# Nanobody substitutions against a Lactobacillus LysR family regulator

The target is a LysR family transcriptional regulator from Lactobacillus.

Target sequence: MNFKQLNYFLVVAEEGQITSAAKRLFVGQPALSYQLKQLEEELGAKLFIRQPYGIELTEAGKKLRDYAGQILTLAKNVQTEITELDRGDSFCGHDRHGRRGSGQSQRDRDQ

Starting nanobody, numbered sequentially: QVQLVESGGGLVQPGRSLRLSCAASGYTVGSGIVAWYRQAPGKQRELVASIGYLDMPGYADSVKGRFTISRDNGKNTVYLQMNSLKPEDTAVYYCNVGGDKYWGQGTQVTVSS

Predicted starting complex, target first:
């Protein structure tokens, strides 16, 4: 299970159709379908119910949607926080080399 | 109620740049895939770029390397940076969320000498 599979799963769940999800993701539909099938096999459960008008989530699919949303949110938060530490910005506002948490608008890399 | 407001379009010369913005209300732009489409006169609306979870982007071949999609979740806004603009990029640009459900009014981009 990886972030690409979770991204694909969530987009398919939102679109309600694999074809439209593949278009919006700029990926081939066979590649998207393959990744979703691999995810289902790894989890040991079907995530989708095929319907004439599109797809719906199974109960397992609804659980995965909730957890996948949390997983991807945490992953984004980690990326953002590490980027902010590397830049040394936003809390002092203007410079990539300032101290975090000073509360002042002025900053330099010695402080 | 979901509202999307595009801005930043205009008339520019070939080779110049524009930055489009899509400000959203009633929808959190960080909670799903957001897309930019464009429609030139007499043509079908076409997908230009998308940004997925973890800011995973996608681009149509015609704009890859020239356009960059991004979003600022704090401002609930999605951007399309358009560099090296060509006359073929002339179109109304729309942002879109919720699959086919929610569309903005569009912003005109005209690239002409």
């Amino acid at each position: 299970m990886n972030f690409k599979q979770l991204n694909y799963f969530l987009v398919v769940a939102e679109e309600g159709q694999i074809t439209s999800a593949a278009k919006r993701l700029f990926v081939g539909q066979p590649a998207l379908s393959y990744q979703l099938k691999q995810l289902e096999e790894e989890l040991g459960a079907k995530l989708f119910i095929r319907q004439p008008y599109g797809i719906e989530l199974t109960e397992a699919g609804k659980k995965l949607r909730d957890y996948a949303g949390q997983i991807l949110t945490l992953a984004k938060n980690v990326q953002t926080e590490i980027t902010e530490l590397d830049r040394g910005d936003s809390f002092c506002g203007h410079d990539r080399h300032g101290r975090r948490g000073s509360g002042q608008s002025q900053r330099d890399r010695d402080q | 109620q979901v509202q999307l407001v595009e801005s930043g379009g205009g008339l520019v010369q070939p080779g110049r740049s524009l930055r489009l913005s899509c400000a959203a209300s009633g929808y959190t732009v960080g909670s799903g895939i957001v897309a930019w489409y464009r429609q030139a006169p007499g043509k079908q609306r076409e997908l230009v770029a998308s940004i997925g979870y973890l800011d995973m982007p996608g681009y149509a071949d015609s704009v890859k390397g020239r356009f960059t999609i991004s979003r600022d979740n704090g401002k609930n806004t999605v951007y399309l940076q358009m560099n090296s603009l060509k006359p073929e990029d002339t179109a109304v640009y729309y942002c879109n969320v919720g699959g086919d459900k929610y569309w903005g009014q569009g912003t005109q981009v005209t690239v002409s000498s």

All structures and binding effects here are computed, and only experiments could confirm them.

## Round 1: Y53L, L54I, D55V

Problem: What happens when these CDR2 residues all become aliphatic?

Solution: Computed binding falls sharply, and no reliable pose emerges. In the starting baseline, Tyr53 packs against target Asn7, Leu10 and Leu72, Leu54 against target Phe3, Leu72, Ala75 and Lys76, and Asp55 forms a salt bridge with that lysine. The substitutions remove a ring and a charge together, so their effects cannot be separated.

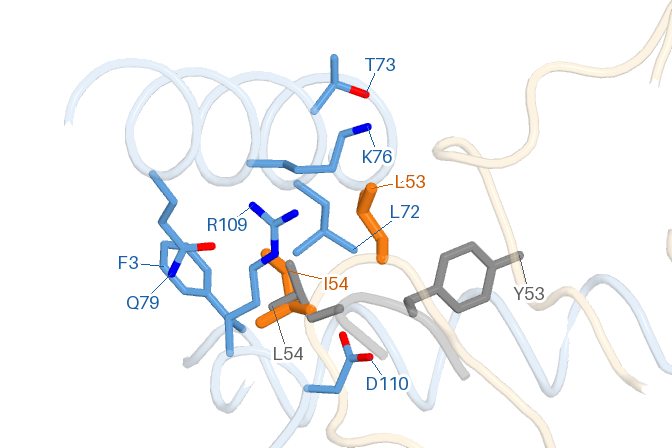
L54I and Y53L near target Phe3, Leu72 and Lys76, with old side chains gray, new ones orange and target residues blue. Here and below, any dashes link polar atoms that lie close in one sampled model; the text follows the consensus of the predictions, so the two can differ.

## Round 2: S50N

Problem: Can one polar residue replace another in CDR2?

Solution: The swap is predicted to be very harmful. Binder Ser50 hydrogen-bonds to the backbone of target Arg24 and rests against Phe26. Asparagine yields no dependable pose, perhaps because its larger amide cannot reproduce that close fit.

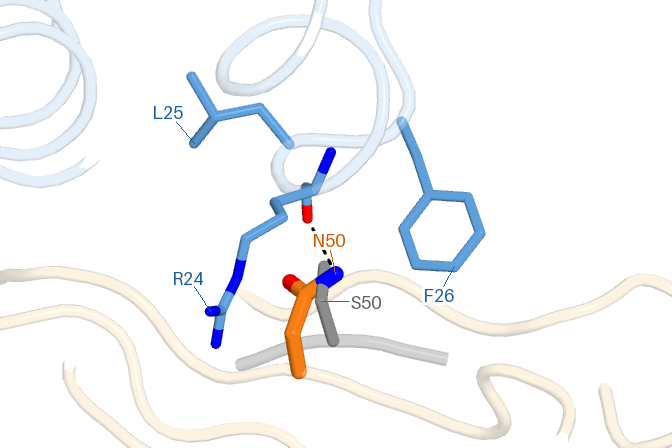
S50N beside target Arg24, Leu25 and Phe26.

## Round 3: Y53Q

Problem: How does glutamine compare with tyrosine in CDR2?

Solution: Computed binding goes down. Gln53 still touches target Leu72, but loses the tyrosine's packing on Asn7 and Leu10 and its backbone hydrogen bond to Asn7. Binder Leu54 also slips off target Leu72. The broad ring probably covers this helical surface better than a flexible amide.

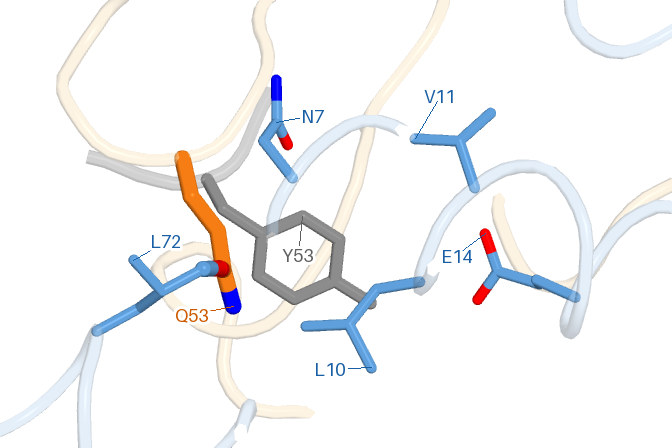
Y53Q with target Asn7, Leu10 and Leu72.

## Round 4: I33S, V34Y, N96Q

Problem: What follows from changing CDR1 and CDR3 together?

Solution: Computed binding goes up, and this design becomes the baseline. Binder Ile33 packs on target Val11, Arg24 and Leu25, with a backbone hydrogen bond to Arg24. Ser33 trades that packing for side-chain and backbone hydrogen bonds to target Glu14 and Arg24, charged partners that suit a hydroxyl.

Binder Gln96 preserves the asparagine's hydrogen bond to target Arg24, which position 34 only grazes before and after. Binder Tyr53 gains a hydrogen bond to target Glu14, and Ser50 now packs on target Arg24. This round alone cannot apportion the credit.

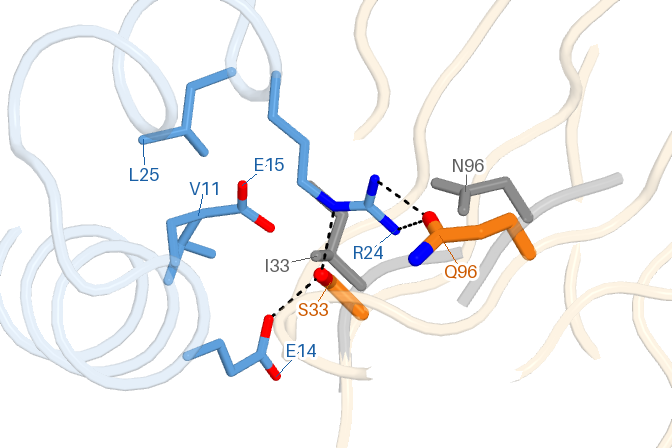
I33S and N96Q near target Glu14 and Arg24.

## Round 5: S50I

Problem: How does a hydrophobic residue fare at this CDR2 position?

Solution: It is predicted to be harmful. Ile50 packs against target Arg24 and Phe26 but has no hydroxyl to bond with the Arg24 backbone. Together with S50N, this suggests that both small size and hydrogen bonding matter here.

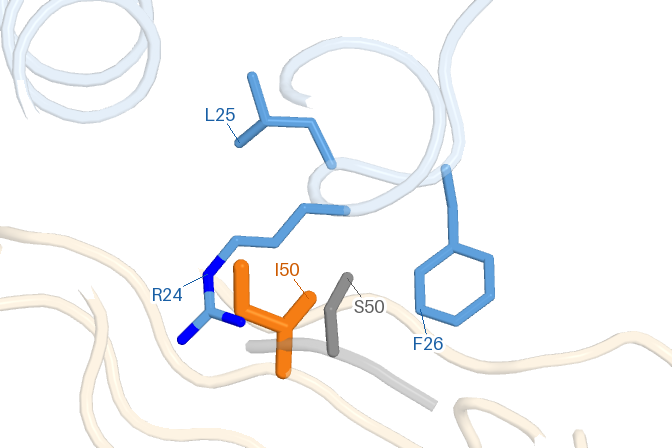
S50I against target Arg24 and Phe26.

## Round 6: G58R

Problem: What does a long, charged side chain do in place of this CDR2 glycine?

Solution: Computed binding drops steeply. Gly58 merely brushes target Phe26, whereas Arg58 packs on target Leu25 and Phe26 and hydrogen-bonds to Tyr8. Despite these and other new contacts, binder Tyr53 loses its packing on target Asn7. The contacts hardly explain so large a drop; crowding or backbone strain might.

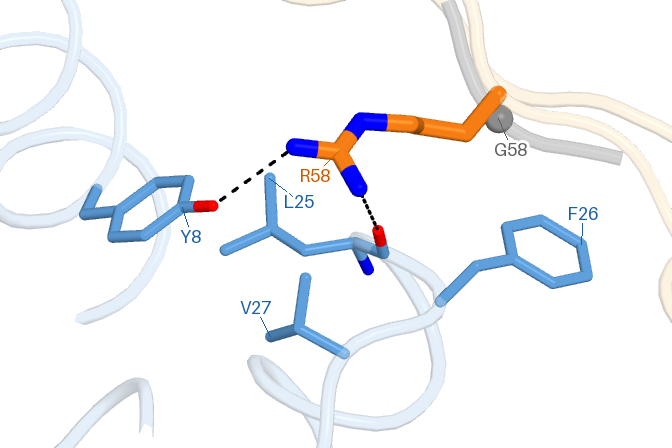
G58R with target Tyr8, Leu25 and Phe26.

## Round 7: G58I, Q96D, G98Y

Problem: What is the effect of enlarging glycines in CDR2 and CDR3 while adding an acid?

Solution: The set is predicted to be severely harmful and has no trustworthy pose. In the baseline, Gly58 skims target Phe26, Gly98 skims target Glu14, Glu15 and Arg24, and Gln96 hydrogen-bonds to that arginine. Aspartate could in principle pair with it, but the added bulk may mask any benefit.

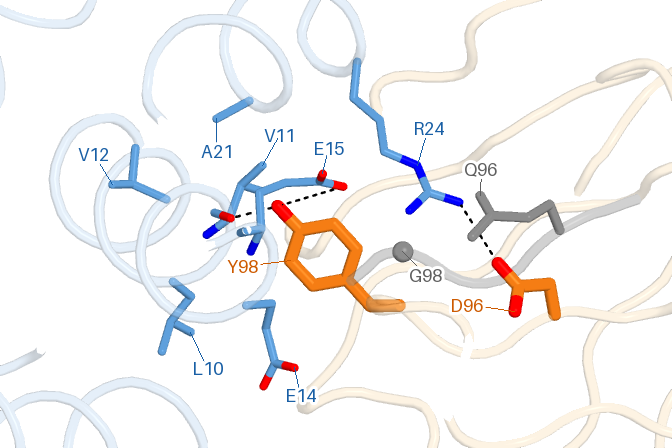
G98Y and Q96D near target Glu14, Glu15 and Arg24.

## Round 8: S33I

Problem: What if CDR1 regains its original isoleucine?

Solution: Computed binding goes down a long way. Ile33 packs on target Val11 and Arg24 and keeps the backbone bond to Arg24, but the serine's other hydrogen bonds vanish, as does the bond from binder Tyr53 to target Glu14. This isolates Ser33 as important to the baseline, probably for organizing that polar network.

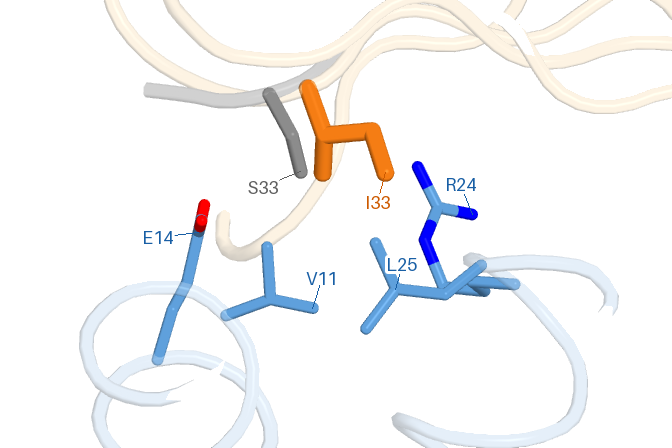
S33I with target Val11, Glu14 and Arg24.

## Round 9: G52D

Problem: How does aspartate compare with glycine at this CDR2 position?

Solution: The substitution is predicted to be helpful and joins the baseline. Gly52 scarcely reaches target Asn7, while Asp52 packs against it and forms a hydrogen bond, as suits a carboxylate facing an amide.

The pose shifts too. Binder Leu54 gains target Asn7 and leaves Ala75, Tyr53 stops packing on target Asn7 and Leu72, and framework Arg71 approaches the like-charged target Lys76. The gains apparently outweigh these costs.

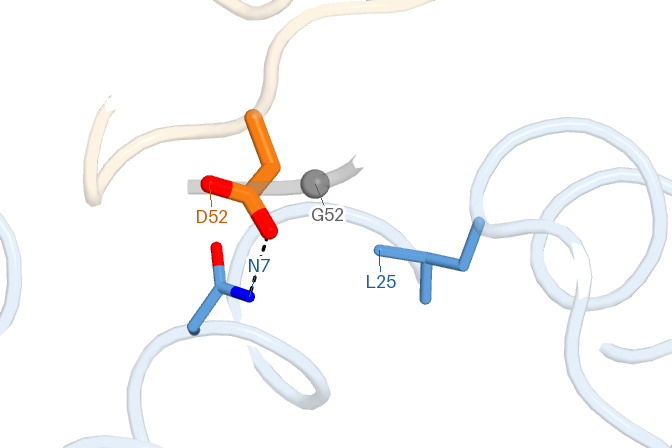
G52D beside target Asn7 and Leu25.

## Round 10: G98F

Problem: What does an aromatic ring do at this CDR3 glycine?

Solution: Computed binding declines. Unlike the barely engaged glycine, Phe98 packs on target Glu14 and bonds to it through the backbone. However, binder Ser33 loses its side-chain hydrogen bond to that glutamate, which looks like a poor trade.

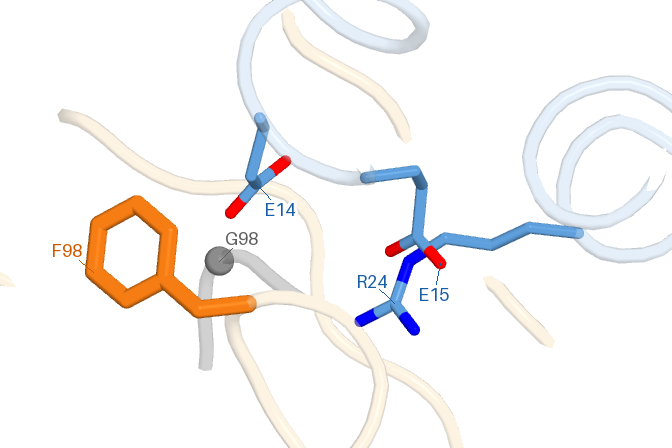
G98F near target Glu14, Glu15 and Arg24.

## Round 11: G99S

Problem: And serine at the neighboring CDR3 glycine?

Solution: It is predicted to be harmless but no real help, so the baseline keeps Gly99. Serine turns a glancing contact with target Glu14 into packing, and binder Asp52 picks up target Leu25. A small side chain seems to fit without adding much.

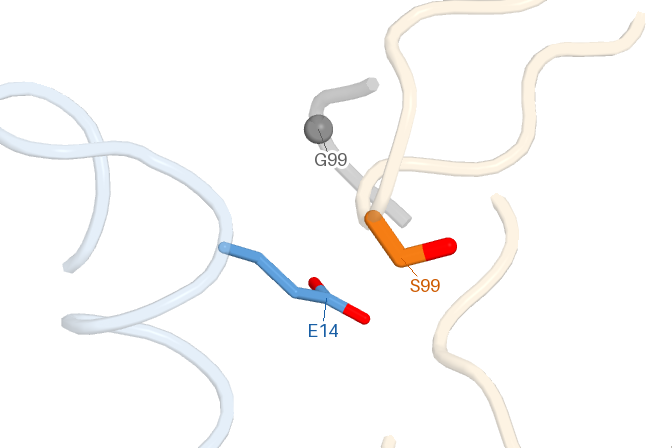
G99S beside target Glu14, with the old binder laid onto the new pose.

## Round 12: G98Y

Problem: How does a ring bearing a hydroxyl fare in CDR3?

Solution: Computed binding goes down. Tyr98 packs on target Glu14, which glycine only skirts, and binder Ser33 again loses its side-chain bond there. Either aromatic ring appears to disturb the same network.

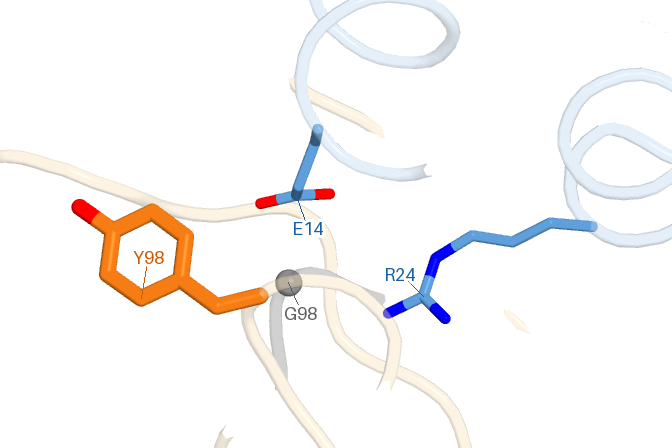
G98Y with target Glu14 and Arg24.

## Round 13: S33I, D52G, G98Y

Problem: What results from two reversions plus a CDR3 tyrosine?

Solution: Computed binding plunges, leaving no credible pose. The side chains that bond binder Ser33 to target Glu14 and Arg24, and binder Asp52 to target Asn7, are gone. Each replacement residue compares poorly with the baseline's in an earlier round, so all may contribute.

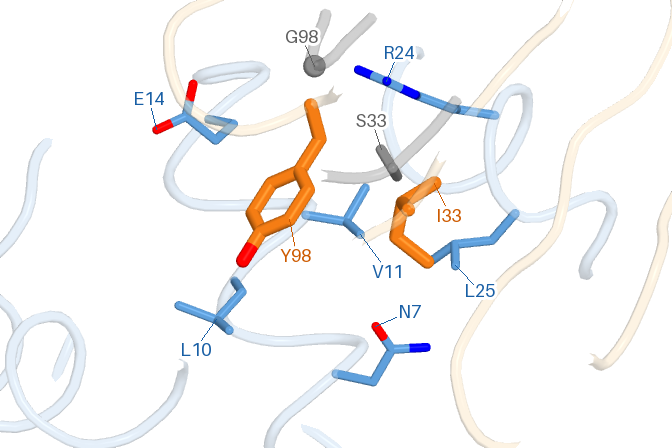
S33I and G98Y near target Val11, Glu14 and Arg24.

## Round 14: G58L

Problem: What about an uncharged side chain at this CDR2 glycine?

Solution: Leucine is predicted to be highly harmful, and its placement is uncertain. Since arginine fares similarly, charge is unlikely to be the whole explanation. The binder may need glycine's small size or backbone freedom beside target Phe26.

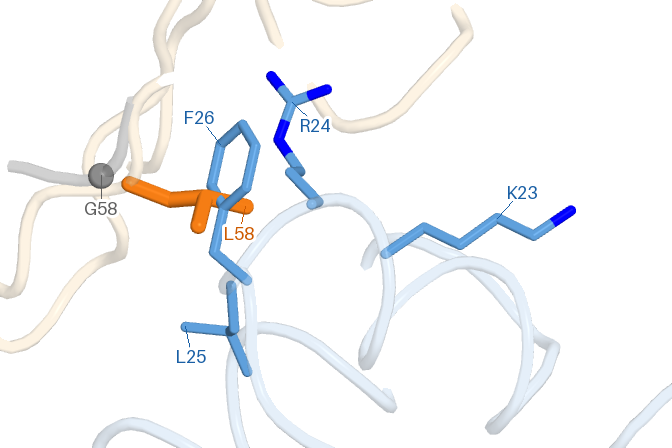
G58L near target Leu25 and Phe26, with the variant laid onto the earlier design's pose.

## Round 15: S33K, A35W, Y53D

Problem: How do new charges and a tryptophan affect CDR1 and CDR2?

Solution: Computed binding goes far down, without a convincing pose. Lysine replaces the binder serine bonded to target Glu14 and Arg24, and tryptophan adds bulk near that arginine. Aspartate removes the binder ring covering target Leu10, Val11 and Glu14, and could repel the glutamate. Any of these might be responsible.

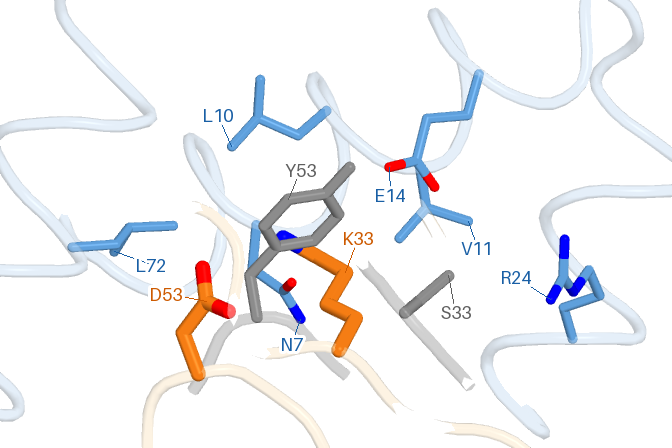
Y53D and S33K with target Leu10, Val11, Glu14 and Arg24.

## Round 16: Y34H, Y59R, G98A

Problem: What comes of one substitution in each CDR?

Solution: Together they are predicted to be harmful. Before and after, binder positions 34, 59 and 98 only graze target Arg24, Phe26 and Glu14, respectively. Such faint contacts do not explain the loss.

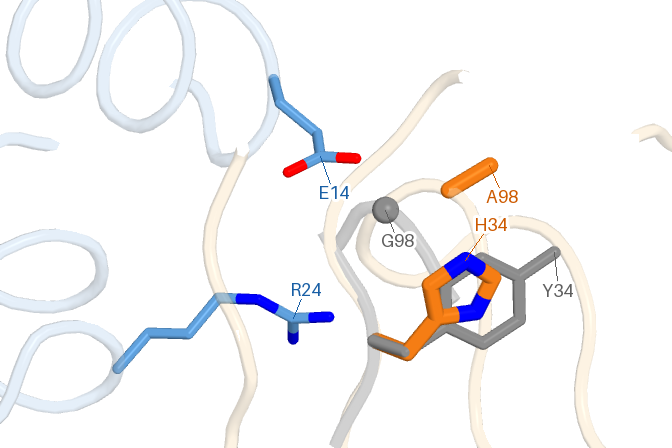
G98A and Y34H near target Glu14 and Arg24.

## Round 17: D52R

Problem: What does reversing this CDR2 charge do?

Solution: Computed binding falls heavily, and no clear pose is found. Binder Asp52 hydrogen-bonds to target Asn7 at close range. Arginine is much longer and donates hydrogen bonds where aspartate accepts them, so it probably cannot fill that role.

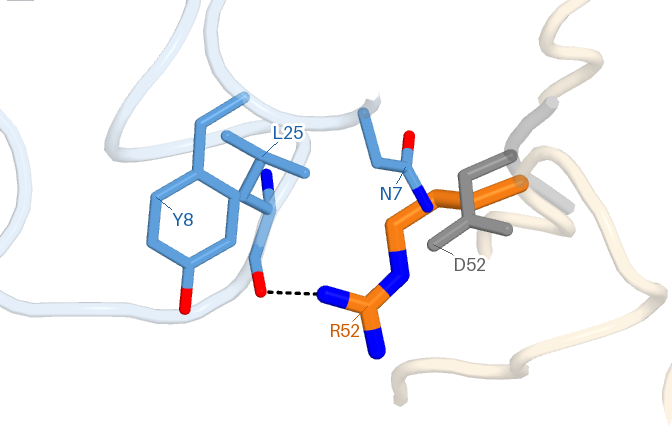
D52R with target Asn7, Tyr8 and Leu25.

## Round 18: D100S

Problem: What does removing this CDR3 charge do?

Solution: Computed binding goes up, and Ser100 enters the baseline. Neither residue touches the target consistently. Elsewhere, binder Tyr53 regains target Leu72 and Gln96 adds a backbone bond to target Arg24, while Asp55 loses its salt bridge to target Lys76. Less repulsion from target Glu14 and Glu15 is a possible cause, but the contacts do not establish it.

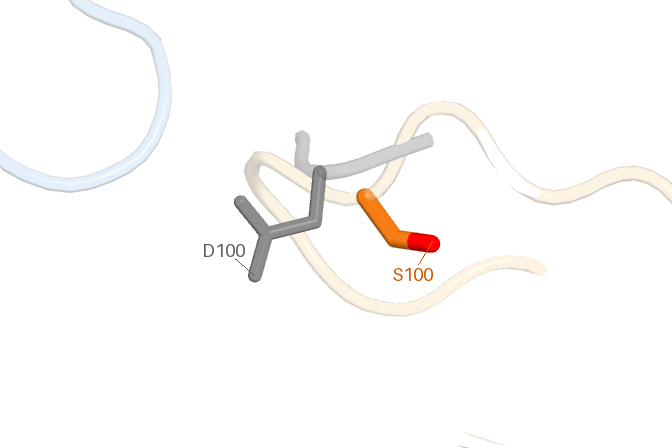
D100S, with no target residue close enough to be drawn.

## What the predictions favor

The best design carries I33S, V34Y, G52D, N96Q and D100S. It has a confidently modelled interface and is predicted to bind far better than the starting nanobody.

Final sequence: QVQLVESGGGLVQPGRSLRLSCAASGYTVGSGSYAWYRQAPGKQRELVASIDYLDMPGYADSVKGRFTISRDNGKNTVYLQMNSLKPEDTAVYYCQVGGSKYWGQGTQVTVSS

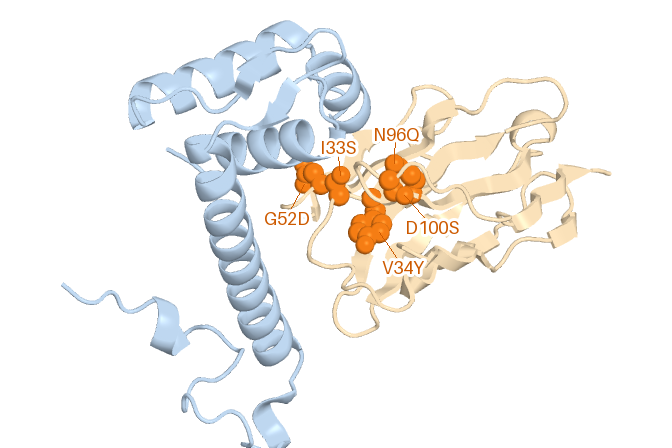
The whole final complex, with the target pale blue, the binder pale orange and side chains that differ from the start as orange spheres.

Around target Glu14 and Arg24, the predictions favor compact hydrogen-bonding groups: binder Ser33 and Ser50, accompanied by an amide at 96. Target Asn7 is best served by a short acceptor, binder Asp52. Target Phe3, Leu10, Val11 and Leu72 call for hydrophobic cover, supplied by binder Leu54 and Tyr53, whose ring also carries a hydroxyl suited to target Glu14.

The predictions also favor glycine at binder positions 58 and 98, and serine over aspartate at 100. They argue against isoleucine at 33, larger residues at 50, arginine at 52 and losing the ring at 53. Above all, avoid bulk that adds contacts at the expense of the hydrogen bonds to target Glu14 and Arg24.